Side-chain swaps in a nanobody modelled against a NusG-like N-terminal domain

A lone tryptophan, bulky, aromatic and able to donate a hydrogen bond, sits in an early strand of the target, the NusG-like N-terminal domain-containing protein of Dehalococcoides mccartyi. The binder was a 122-residue nanobody. All structures were computed, and every verdict on binding was a prediction from the modelled interface, not a measurement.

Target sequence: MTVKQKNWYVVHTYSGHEERVRKGLEERIKSMDAEDDIERVVLPTEEEVEVKNGQRRTIRKKILPGYVLVQMNMNDKSWTIVRNTPGVTGL

Starting nanobody: QVQLQESGGGLVQAGGSLRLSCAVSGSISSIDLLGWYRQAPGKQREFVASILSSGITRYRDSVKGRFTISRDNAKNTVYLQMNSLKPEDTAVYYCNAASFTFGGGLIAREYWGQGTQVTVSS

This is the structural model for those sequences.
């Protein structure tokens, strides 16, 4: 009974606003004392090898442009906090 | 499969320090997020700290400034340095790993260690 306590949700954002939404959501979680309801906010990325000017380099790119992952208890408080965060278009 | 093994727990006086370690084995290249949770008797498990593969960290407000999460990629180990410990920090501490897969939808897989006891006496 110690495996998991909260579900993961996909939060929809305007494309390109994912980091702004992540930061805004983190601030709202703190200001509204919601750390026990909304635990983690993550921007999924993956590594990709890019060849530029004959050189190989590793870059990180977003796996899901327009989305942010949130681990939370779904209730009226957590839903409202997420949905009202600037840049969120849906859950 | 990813396996997590915690160590470094124990009994410490208030104001003291402990360093927890979590050895990560198995398919570690698929892990997106590593972190620490804790559970005190009679309470729900709560988030303590997390670190993304990019190095970005997040802390619960009550531990910010006192706890530091870090990782050593060469040793496949994540650490929680706990300073200025208080009796309120007494709990079983769990290492957690999460991986995310997208295809027709989101699949989140979480892995948990067995826990290590931290007891802070006044």
């Amino acid at each position: 009974m110690t495996v998991k306590q909260k579900n993961w949700y996909v939060v929809h954002t305007y494309s390109g606003h994912e980091e702004r939404v992540r930061k805004g959501l983190e601030e709202r979680i703190k200001s509204m004392d919601a750390e026990d309801d909304i635990e983690r906010v993550v921007l999924p990325t993956e590594e990709e090898v890019e060849v530029k000017n004959g050189q190989r380099r590793t870059i990180r790119k977003k796996i899901l442009p327009g989305y942010v992952l949130v681990q939370m208890n779904m209730n009226d408080k957590s839903w409202t906090i997420v949905r009202n965060t600037p840049g969120v278009t849906g859950l | 499969q990813v396996q997590l093994q915690e160590s470094g727990g124990g009994l410490v006086q208030a104001g003291g320090s402990l360093r927890l370690s979590c050895a990560v084995s198995g398919s570690i290249s698929s892990i997106d997020l590593l972190g620490w949770y804790r559970q005190a008797p009679g309470k729900q498990r709560e988030f303590v700290a997390s670190i993304l593969s990019s190095g970005i960290t997040r802390y619960r407000d009550s531990v910010k400034g006192r706890f530091t999460i870090s990782r050593d990629n060469a040793k496949n180990t994540v650490y929680l340095q706990m300073n200025s410990l208080k009796p309120e920090d007494t709990a079983v501490y769990y290492c957690n790993a999460a991986s995310f897969t997208f295809g027709g939808g989101l699949i989140a897989r979480e892995y948990w260690g067995q826990g290590t006891q931290v007891t802070v006496s006044s």

Residues were numbered sequentially along each chain, not by an antibody scheme. Each variant was built on and compared with the template, the best design up to that point. Swapped residues always belonged to the binder. The starting nanobody could not be placed reliably on the target.

Variant 1. The swaps were p.Asp32Ser and p.Leu33Ile in CDR1, p.Arg58Phe in CDR2 and p.Asn96Lys in CDR3, none at a position with known contacts. The variant came out behind in the prediction. Its placement was also uncertain, so no contact could explain the result.

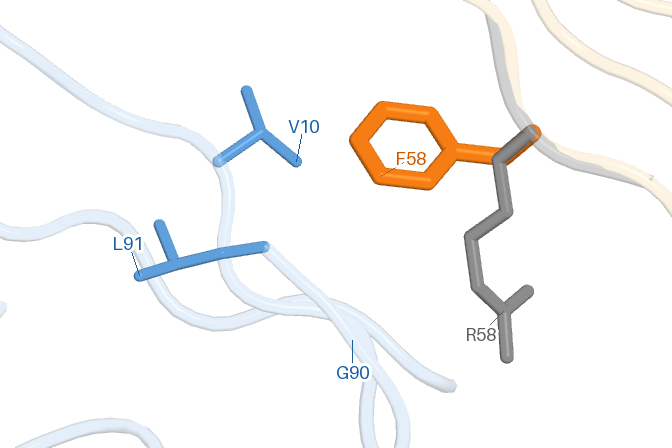
The p.Arg58Phe swap near target Val10, Gly90 and Leu91, with the old binder laid onto the new pose (old side chain gray, new orange, target residues blue). Each close-up shows one of several predicted models, with close polar atoms joined by dashes; the description keeps to bonds found in a majority of the models.

Variant 2. Two CDR3 phenylalanines with no assignable partners lost their rings through p.Phe100Thr and p.Phe102Met. Computed binding went down. The model remained unsettled, and a shortage of aromatic surface was only a possible reason.

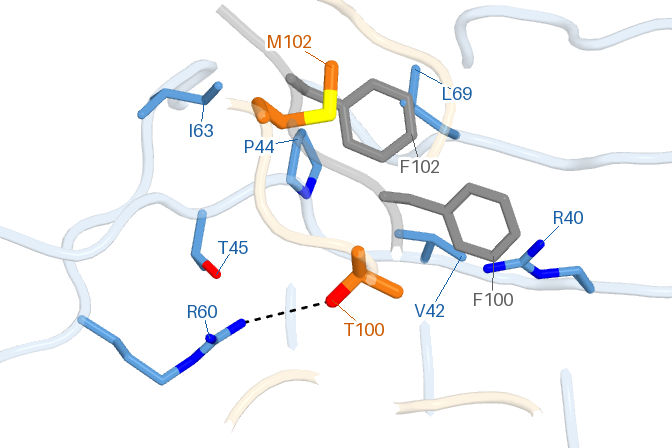
The p.Phe100Thr and p.Phe102Met swaps near target Arg40, Val42, Pro44 and Leu69, with the old binder laid onto the new pose.

Variant 3. In the still unplaced template, p.Arg58Tyr in CDR2 accompanied p.Phe100Asn and p.Phe102Leu in CDR3. This was a poorer predicted binder. No dependable interface emerged, although the removal of both rings echoed variant 2.

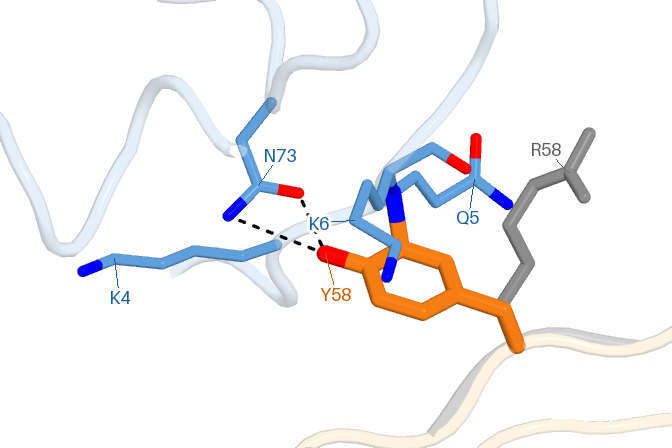
The p.Arg58Tyr swap near target Lys4, Gln5, Lys6 and Asn73, with the old binder laid onto the new pose.

Variant 4. All three loops changed, with p.Asp32Tyr in CDR1, p.Leu52Val and p.Ser53Asn in CDR2, and p.Phe100Ile in CDR3; the old contacts were unknown. The set was predicted to be tolerated, with no real gain, and the template stayed. A tie between two unplaced designs said little about any position.

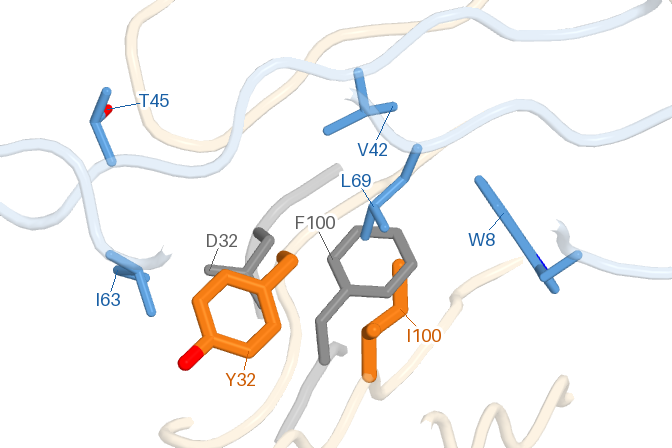
The p.Phe100Ile and p.Asp32Tyr swaps with target Trp8, Val42, Thr45, Ile63 and Leu69.

Variant 5. Two CDR2 residues without established partners received the conservative swaps p.Ser54Asn and p.Arg58Lys. The pair was predicted to be harmful. With the binding mode still undefined, the cause could not be traced.

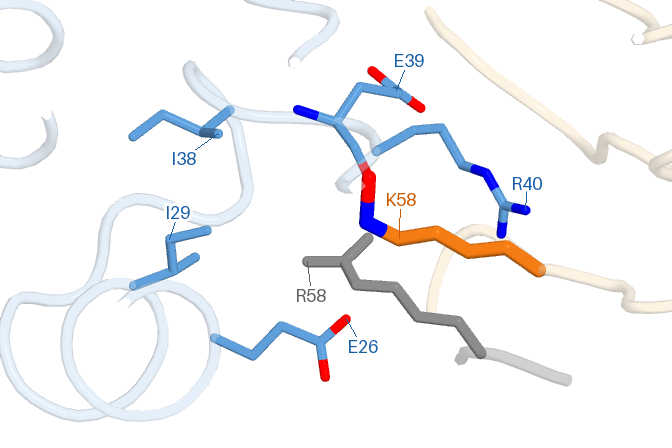
The p.Arg58Lys swap with target Glu26, Ile29, Ile38, Glu39 and Arg40.

Variant 6. A CDR1 side chain shrank through p.Leu33Ala and a CDR3 side chain grew through p.Ala98Val; neither had known contacts. The variant came out ahead in the prediction and became the template. The nanobody now took up a credible position, with Ala33 grazing target Arg40 and Val42, and Val98 resting against target Trp8. Alanine may have made room for the target's strand while valine supplied a nonpolar surface for the indole ring, but the two effects were not separated.

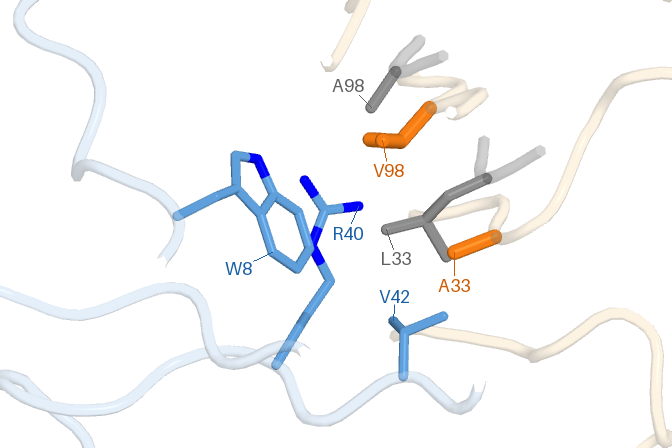
The p.Leu33Ala and p.Ala98Val swaps with target Trp8, Arg40 and Val42.

Variant 7. Both swaps, p.Val98Asp and p.Glu110Asp, lay in CDR3. Val98 had leaned on target Trp8, while Glu110 had hydrogen-bonded to target Trp8 and Gln71 and formed a salt bridge with target Arg40. Computed binding fell steeply, and the defined pose was lost. A carboxylate probably suited the indole poorly at position 98, and the shorter acid at 110 may not have reached its partners.

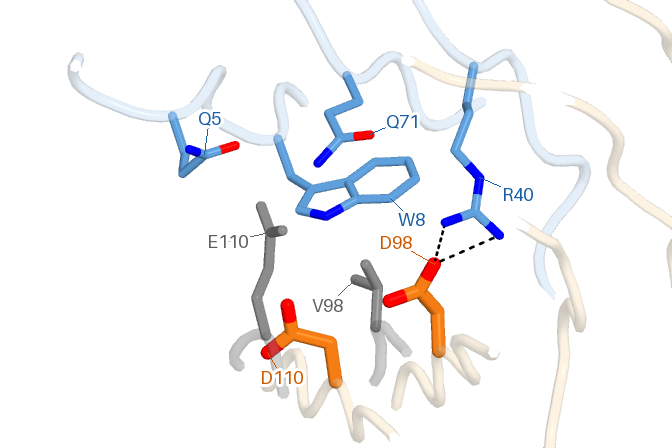
The p.Glu110Asp and p.Val98Asp swaps with target Gln5, Trp8, Arg40 and Gln71.

Variant 8. Each loop took one swap: p.Ser29Thr, p.Arg58Asn and p.Phe100Tyr. Ser29 had brushed target Glu47 and Arg60, Arg58 had hydrogen-bonded to the backbone of target Ile38 and Glu39, and Phe100 had nestled against target Trp8, Val42 and Leu69. The combination was predicted to be severely damaging, and the complex became uncertain. Asparagine was perhaps too short for the backbone bonds, and tyrosine may have pushed a hydroxyl into a nonpolar patch.

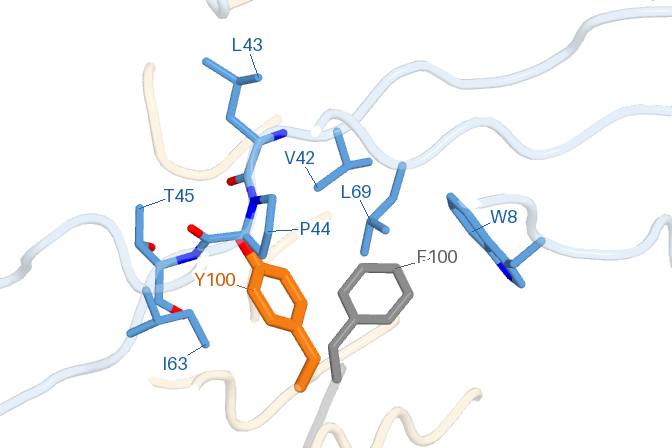
The p.Phe100Tyr swap near target Trp8, Val42, Pro44 and Leu69, with the variant laid onto the earlier design's pose.

Variant 9. Here p.Ala33Leu and p.Val98Ala restored two starting residues, alongside p.Leu34Val in CDR1. Ala33 had lightly met target Arg40 and Val42, Val98 had contacted target Trp8, and Leu34 had no consistent partner. The result was a poorer predicted binder that could not be positioned reliably. Undoing variant 6 was the simplest explanation, so little could be concluded about Val34.

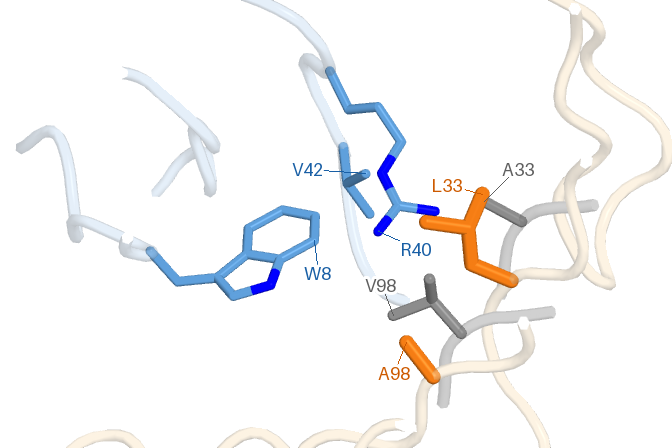
The p.Ala33Leu and p.Val98Ala swaps with target Trp8, Arg40 and Val42.

Variant 10. The CDR3 swaps p.Val98Ala, p.Phe100Tyr and p.Ala108Asp altered three residues that lay against target Trp8, with Phe100 also reaching target Val42 and Leu69. The variant came out far behind in the prediction, without a trustworthy pose. Trimming one side chain and adding a hydroxyl and a charge to the others probably spoiled the nonpolar cover around the tryptophan.

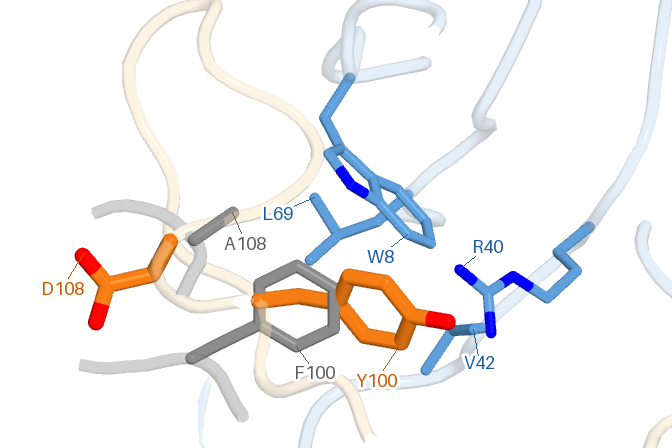
The p.Phe100Tyr and p.Ala108Asp swaps near target Trp8, Arg40, Val42 and Leu69, with the variant laid onto the earlier design's pose.

Variant 11. In CDR2, p.Arg58Lys replaced the arginine bonded to the backbone of target Ile38 and Glu39; in CDR3, p.Gly103Arg replaced a glycine with no regular contact. Computed binding went up, and this became the template. Lys58 kept the backbone bond to target Glu39 and lay along Glu26 of the target's helix, forming a salt bridge, while Arg103 found no lasting partner. The new ion pair was a plausible cause. The same lysine had been part of a setback in variant 5, so any benefit probably depended on the accompanying residues.

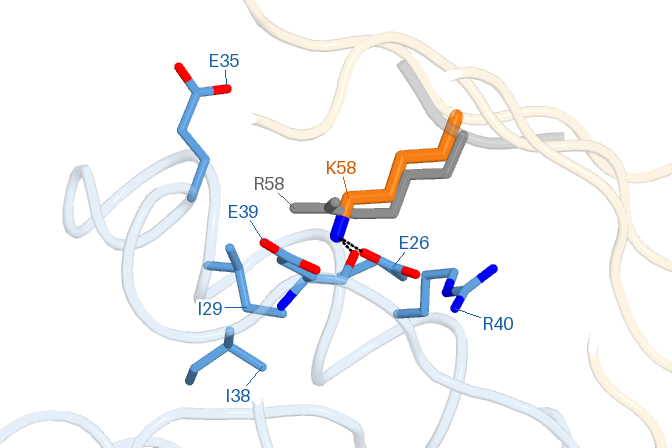
The p.Arg58Lys swap with target Glu26, Ile29, Glu35, Ile38, Glu39 and Arg40.

Variant 12. The swaps were p.Ser54Thr and p.Ile56Val in CDR2 and p.Thr101Asn in CDR3. Of the old residues, only Ile56 had a steady contact, with target Arg22. Together they were predicted to be harmful. Val56 still met Arg22, and the other two remained unengaged. In the binder's framework, Tyr37 gained contact with target Glu39, while Asp61 lost a backbone hydrogen bond to target Glu35. These small shifts did not clearly explain the decline.

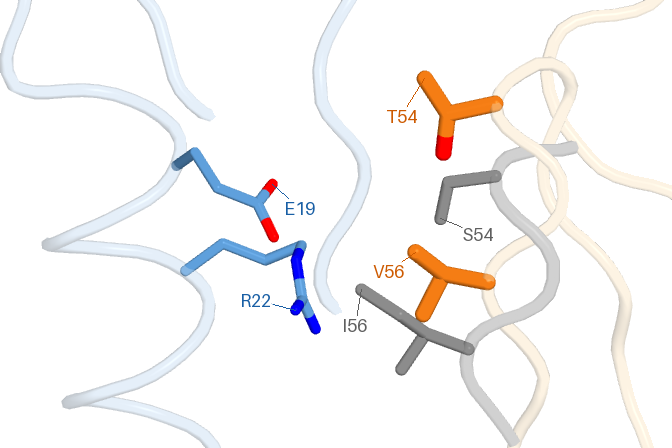
The p.Ile56Val and p.Ser54Thr swaps with target Glu19 and Arg22.

Variant 13. Two nonpolar CDR2 residues turned polar through p.Leu52Lys and p.Ile56Thr. Leu52 had skimmed target Val41 and Val42, and Ile56 had rested on target Arg22. This was a much poorer predicted binder, with no settled placement. A long, charged side chain beside two valines was probably unfavorable, and threonine offered less hydrocarbon to the arginine.

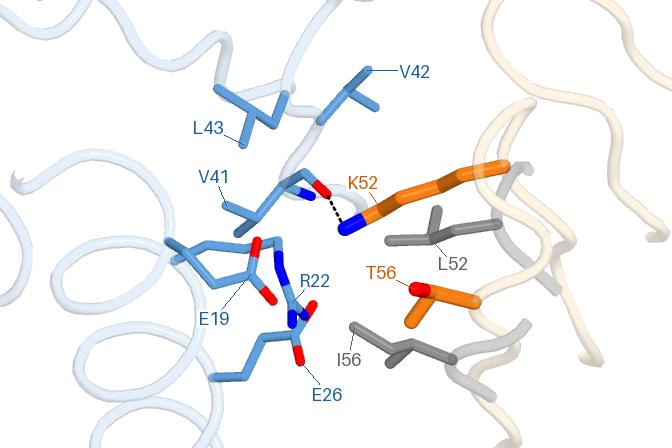
The p.Leu52Lys and p.Ile56Thr swaps with target Glu19, Arg22, Glu26, Val41, Val42 and Leu43.

Variant 14. Glutamine entered CDR1 and CDR3 through p.Asp32Gln and p.Phe100Gln. Asp32 had only glanced off target Thr45 and Arg60, whereas Phe100 had sat against target Trp8, Val42 and Leu69. Computed binding dropped sharply, and the model no longer gave a clear complex. Replacing the ring with a polar amide on that hydrophobic patch was the likelier cause, though it was not tested alone.

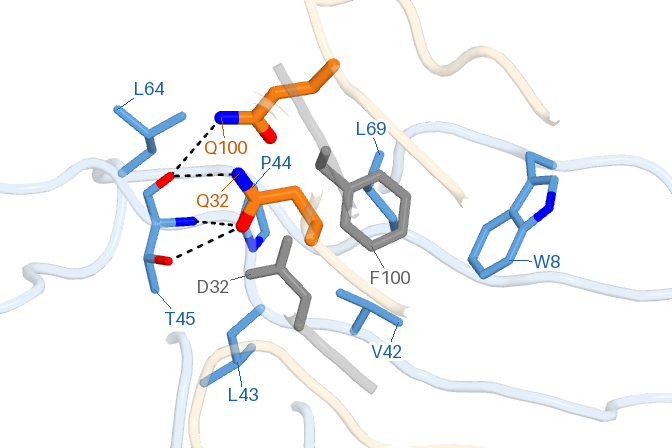
The p.Phe100Gln and p.Asp32Gln swaps with target Trp8, Val42, Pro44, Thr45, Leu64 and Leu69.

Variant 15. CDR2 received p.Leu52Thr, p.Ser53Pro, p.Ser54Thr and p.Ile56Val. Leu52 had marginal contact with target Val41 and Val42, the serines had no steady partners, and Ile56 lay on target Arg22. The set was predicted to be advantageous and was carried forward. Pro53 and Thr54 both settled against target Arg60, and binder Tyr37 met target Glu39; Thr52 had no regular contact, and Val56 only brushed target Arg22. Because Thr54 and Val56 had also appeared in variant 12, the changes at 52 and 53 probably mattered, perhaps through proline shaping the loop toward the target's arginine.

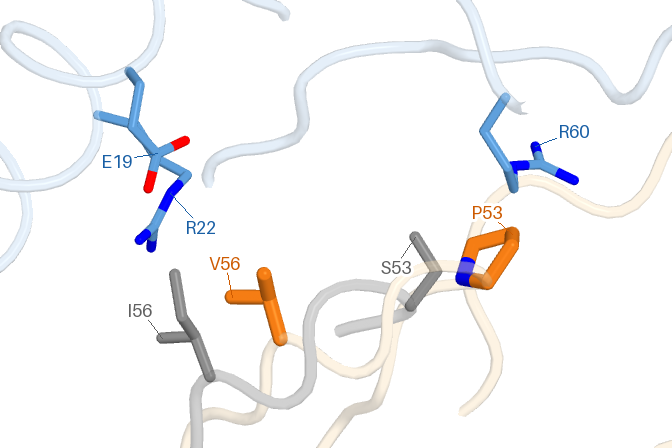
The p.Ser53Pro and p.Ile56Val swaps with target Glu19, Arg22 and Arg60.

Variant 16. The CDR1 swap p.Leu34Val joined p.Ser99Arg and p.Leu106Arg in CDR3. Leu34 and Ser99 had no persistent contacts, but Leu106 lay against target Val10 and Leu69. The variant came out ahead in the prediction and became the template. Val34 grazed target Arg40, and neither new arginine engaged the target consistently. Binder Tyr37 gained a hydrogen bond to target Gln5, while binder Ser50 and Thr52 closed on target Arg40 and Val42, respectively. A subtle reseating may have outweighed the lost leucine contacts, but no single swap could be credited.

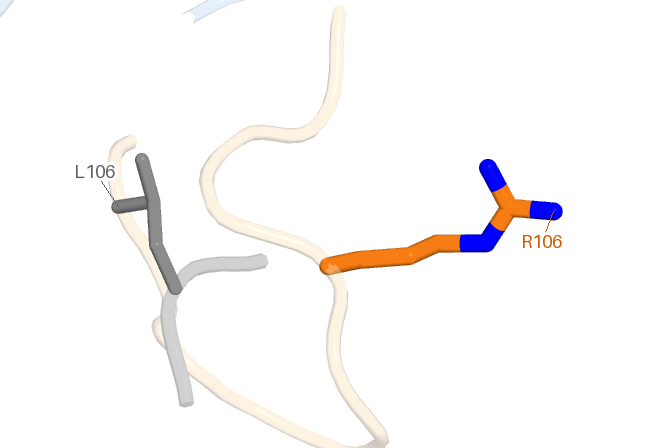
The p.Leu106Arg swap, with the old binder laid onto the new pose and no target residue near enough to draw.

Variant 17. The swaps were p.Ser29Asp, p.Thr54Asn, p.Lys58Leu and p.Phe100Leu. Ser29 had hydrogen-bonded to target Glu47 and, through a backbone bond, target Arg60; Thr54 had skimmed target Thr45 and Arg60. Lys58 had paired with target Glu26 and the Glu39 backbone, and Phe100 had covered target Trp8, Val42, Pro44 and Leu69. The set was predicted to be highly damaging, and the placement became unreliable. Likely reasons included Asp29 repelling the target's glutamate, Leu58 being unable to form a salt bridge, and Leu100 covering less of the patch.

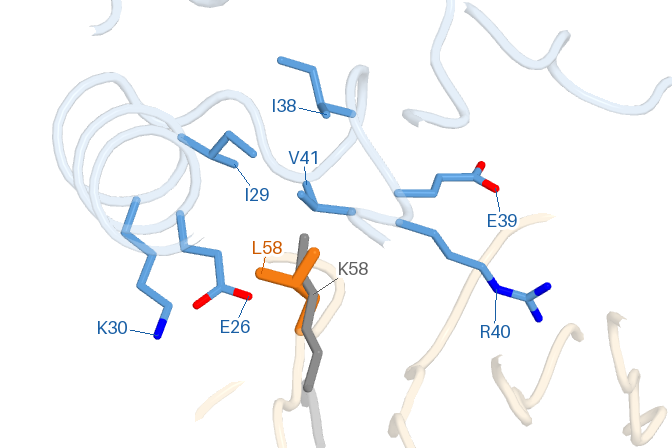
The p.Lys58Leu swap with target Glu26, Ile29, Lys30, Ile38, Glu39, Arg40 and Val41.

The best design was variant 16, a far better predicted binder than the start, with a confidently modelled interface. It combined the swaps of variants 6, 11, 15 and 16.

Final nanobody: QVQLQESGGGLVQAGGSLRLSCAVSGSISSIDAVGWYRQAPGKQREFVASITPTGVTKYRDSVKGRFTISRDNAKNTVYLQMNSLKPEDTAVYYCNAVRFTFRGGRIAREYWGQGTQVTVSS

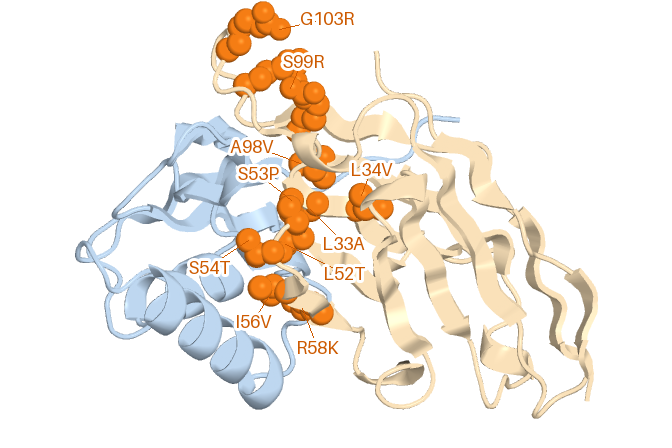
The final complex, with the target pale blue, the binder pale orange and side chains that differ from the start as orange spheres.

The predictions favored nonpolar cover for target Trp8 and the neighboring Val42 and Leu69. Binder Val98, Phe100, Ile107 and Ala108 surrounded the tryptophan, and Phe102 extended the patch to target Leu64 and Leu69. Around this core they favored matched polar partners: binder Glu110 for target Gln5, Trp8, Arg40 and Gln71, Lys58 for target Glu26 and the Glu39 backbone, and Ser29 for target Glu47. Binder Tyr37, Phe47 and Asn96 also engaged target Arg40, while the binder's own Arg60 formed salt bridges with target Glu35 and Asp36. Compact side chains suited the rest, with alanine at 33, threonine at 52 beside target Val42, and proline at 53 against target Arg60.

The predictions disfavored sets of swaps that put acids beside target Trp8 or Glu47, placed lysine at 52, shortened Glu110, removed the positive charge at 58, or replaced Phe100 once a pose had formed. Since every variant carried several swaps, these preferences rested on combinations and not on isolated tests.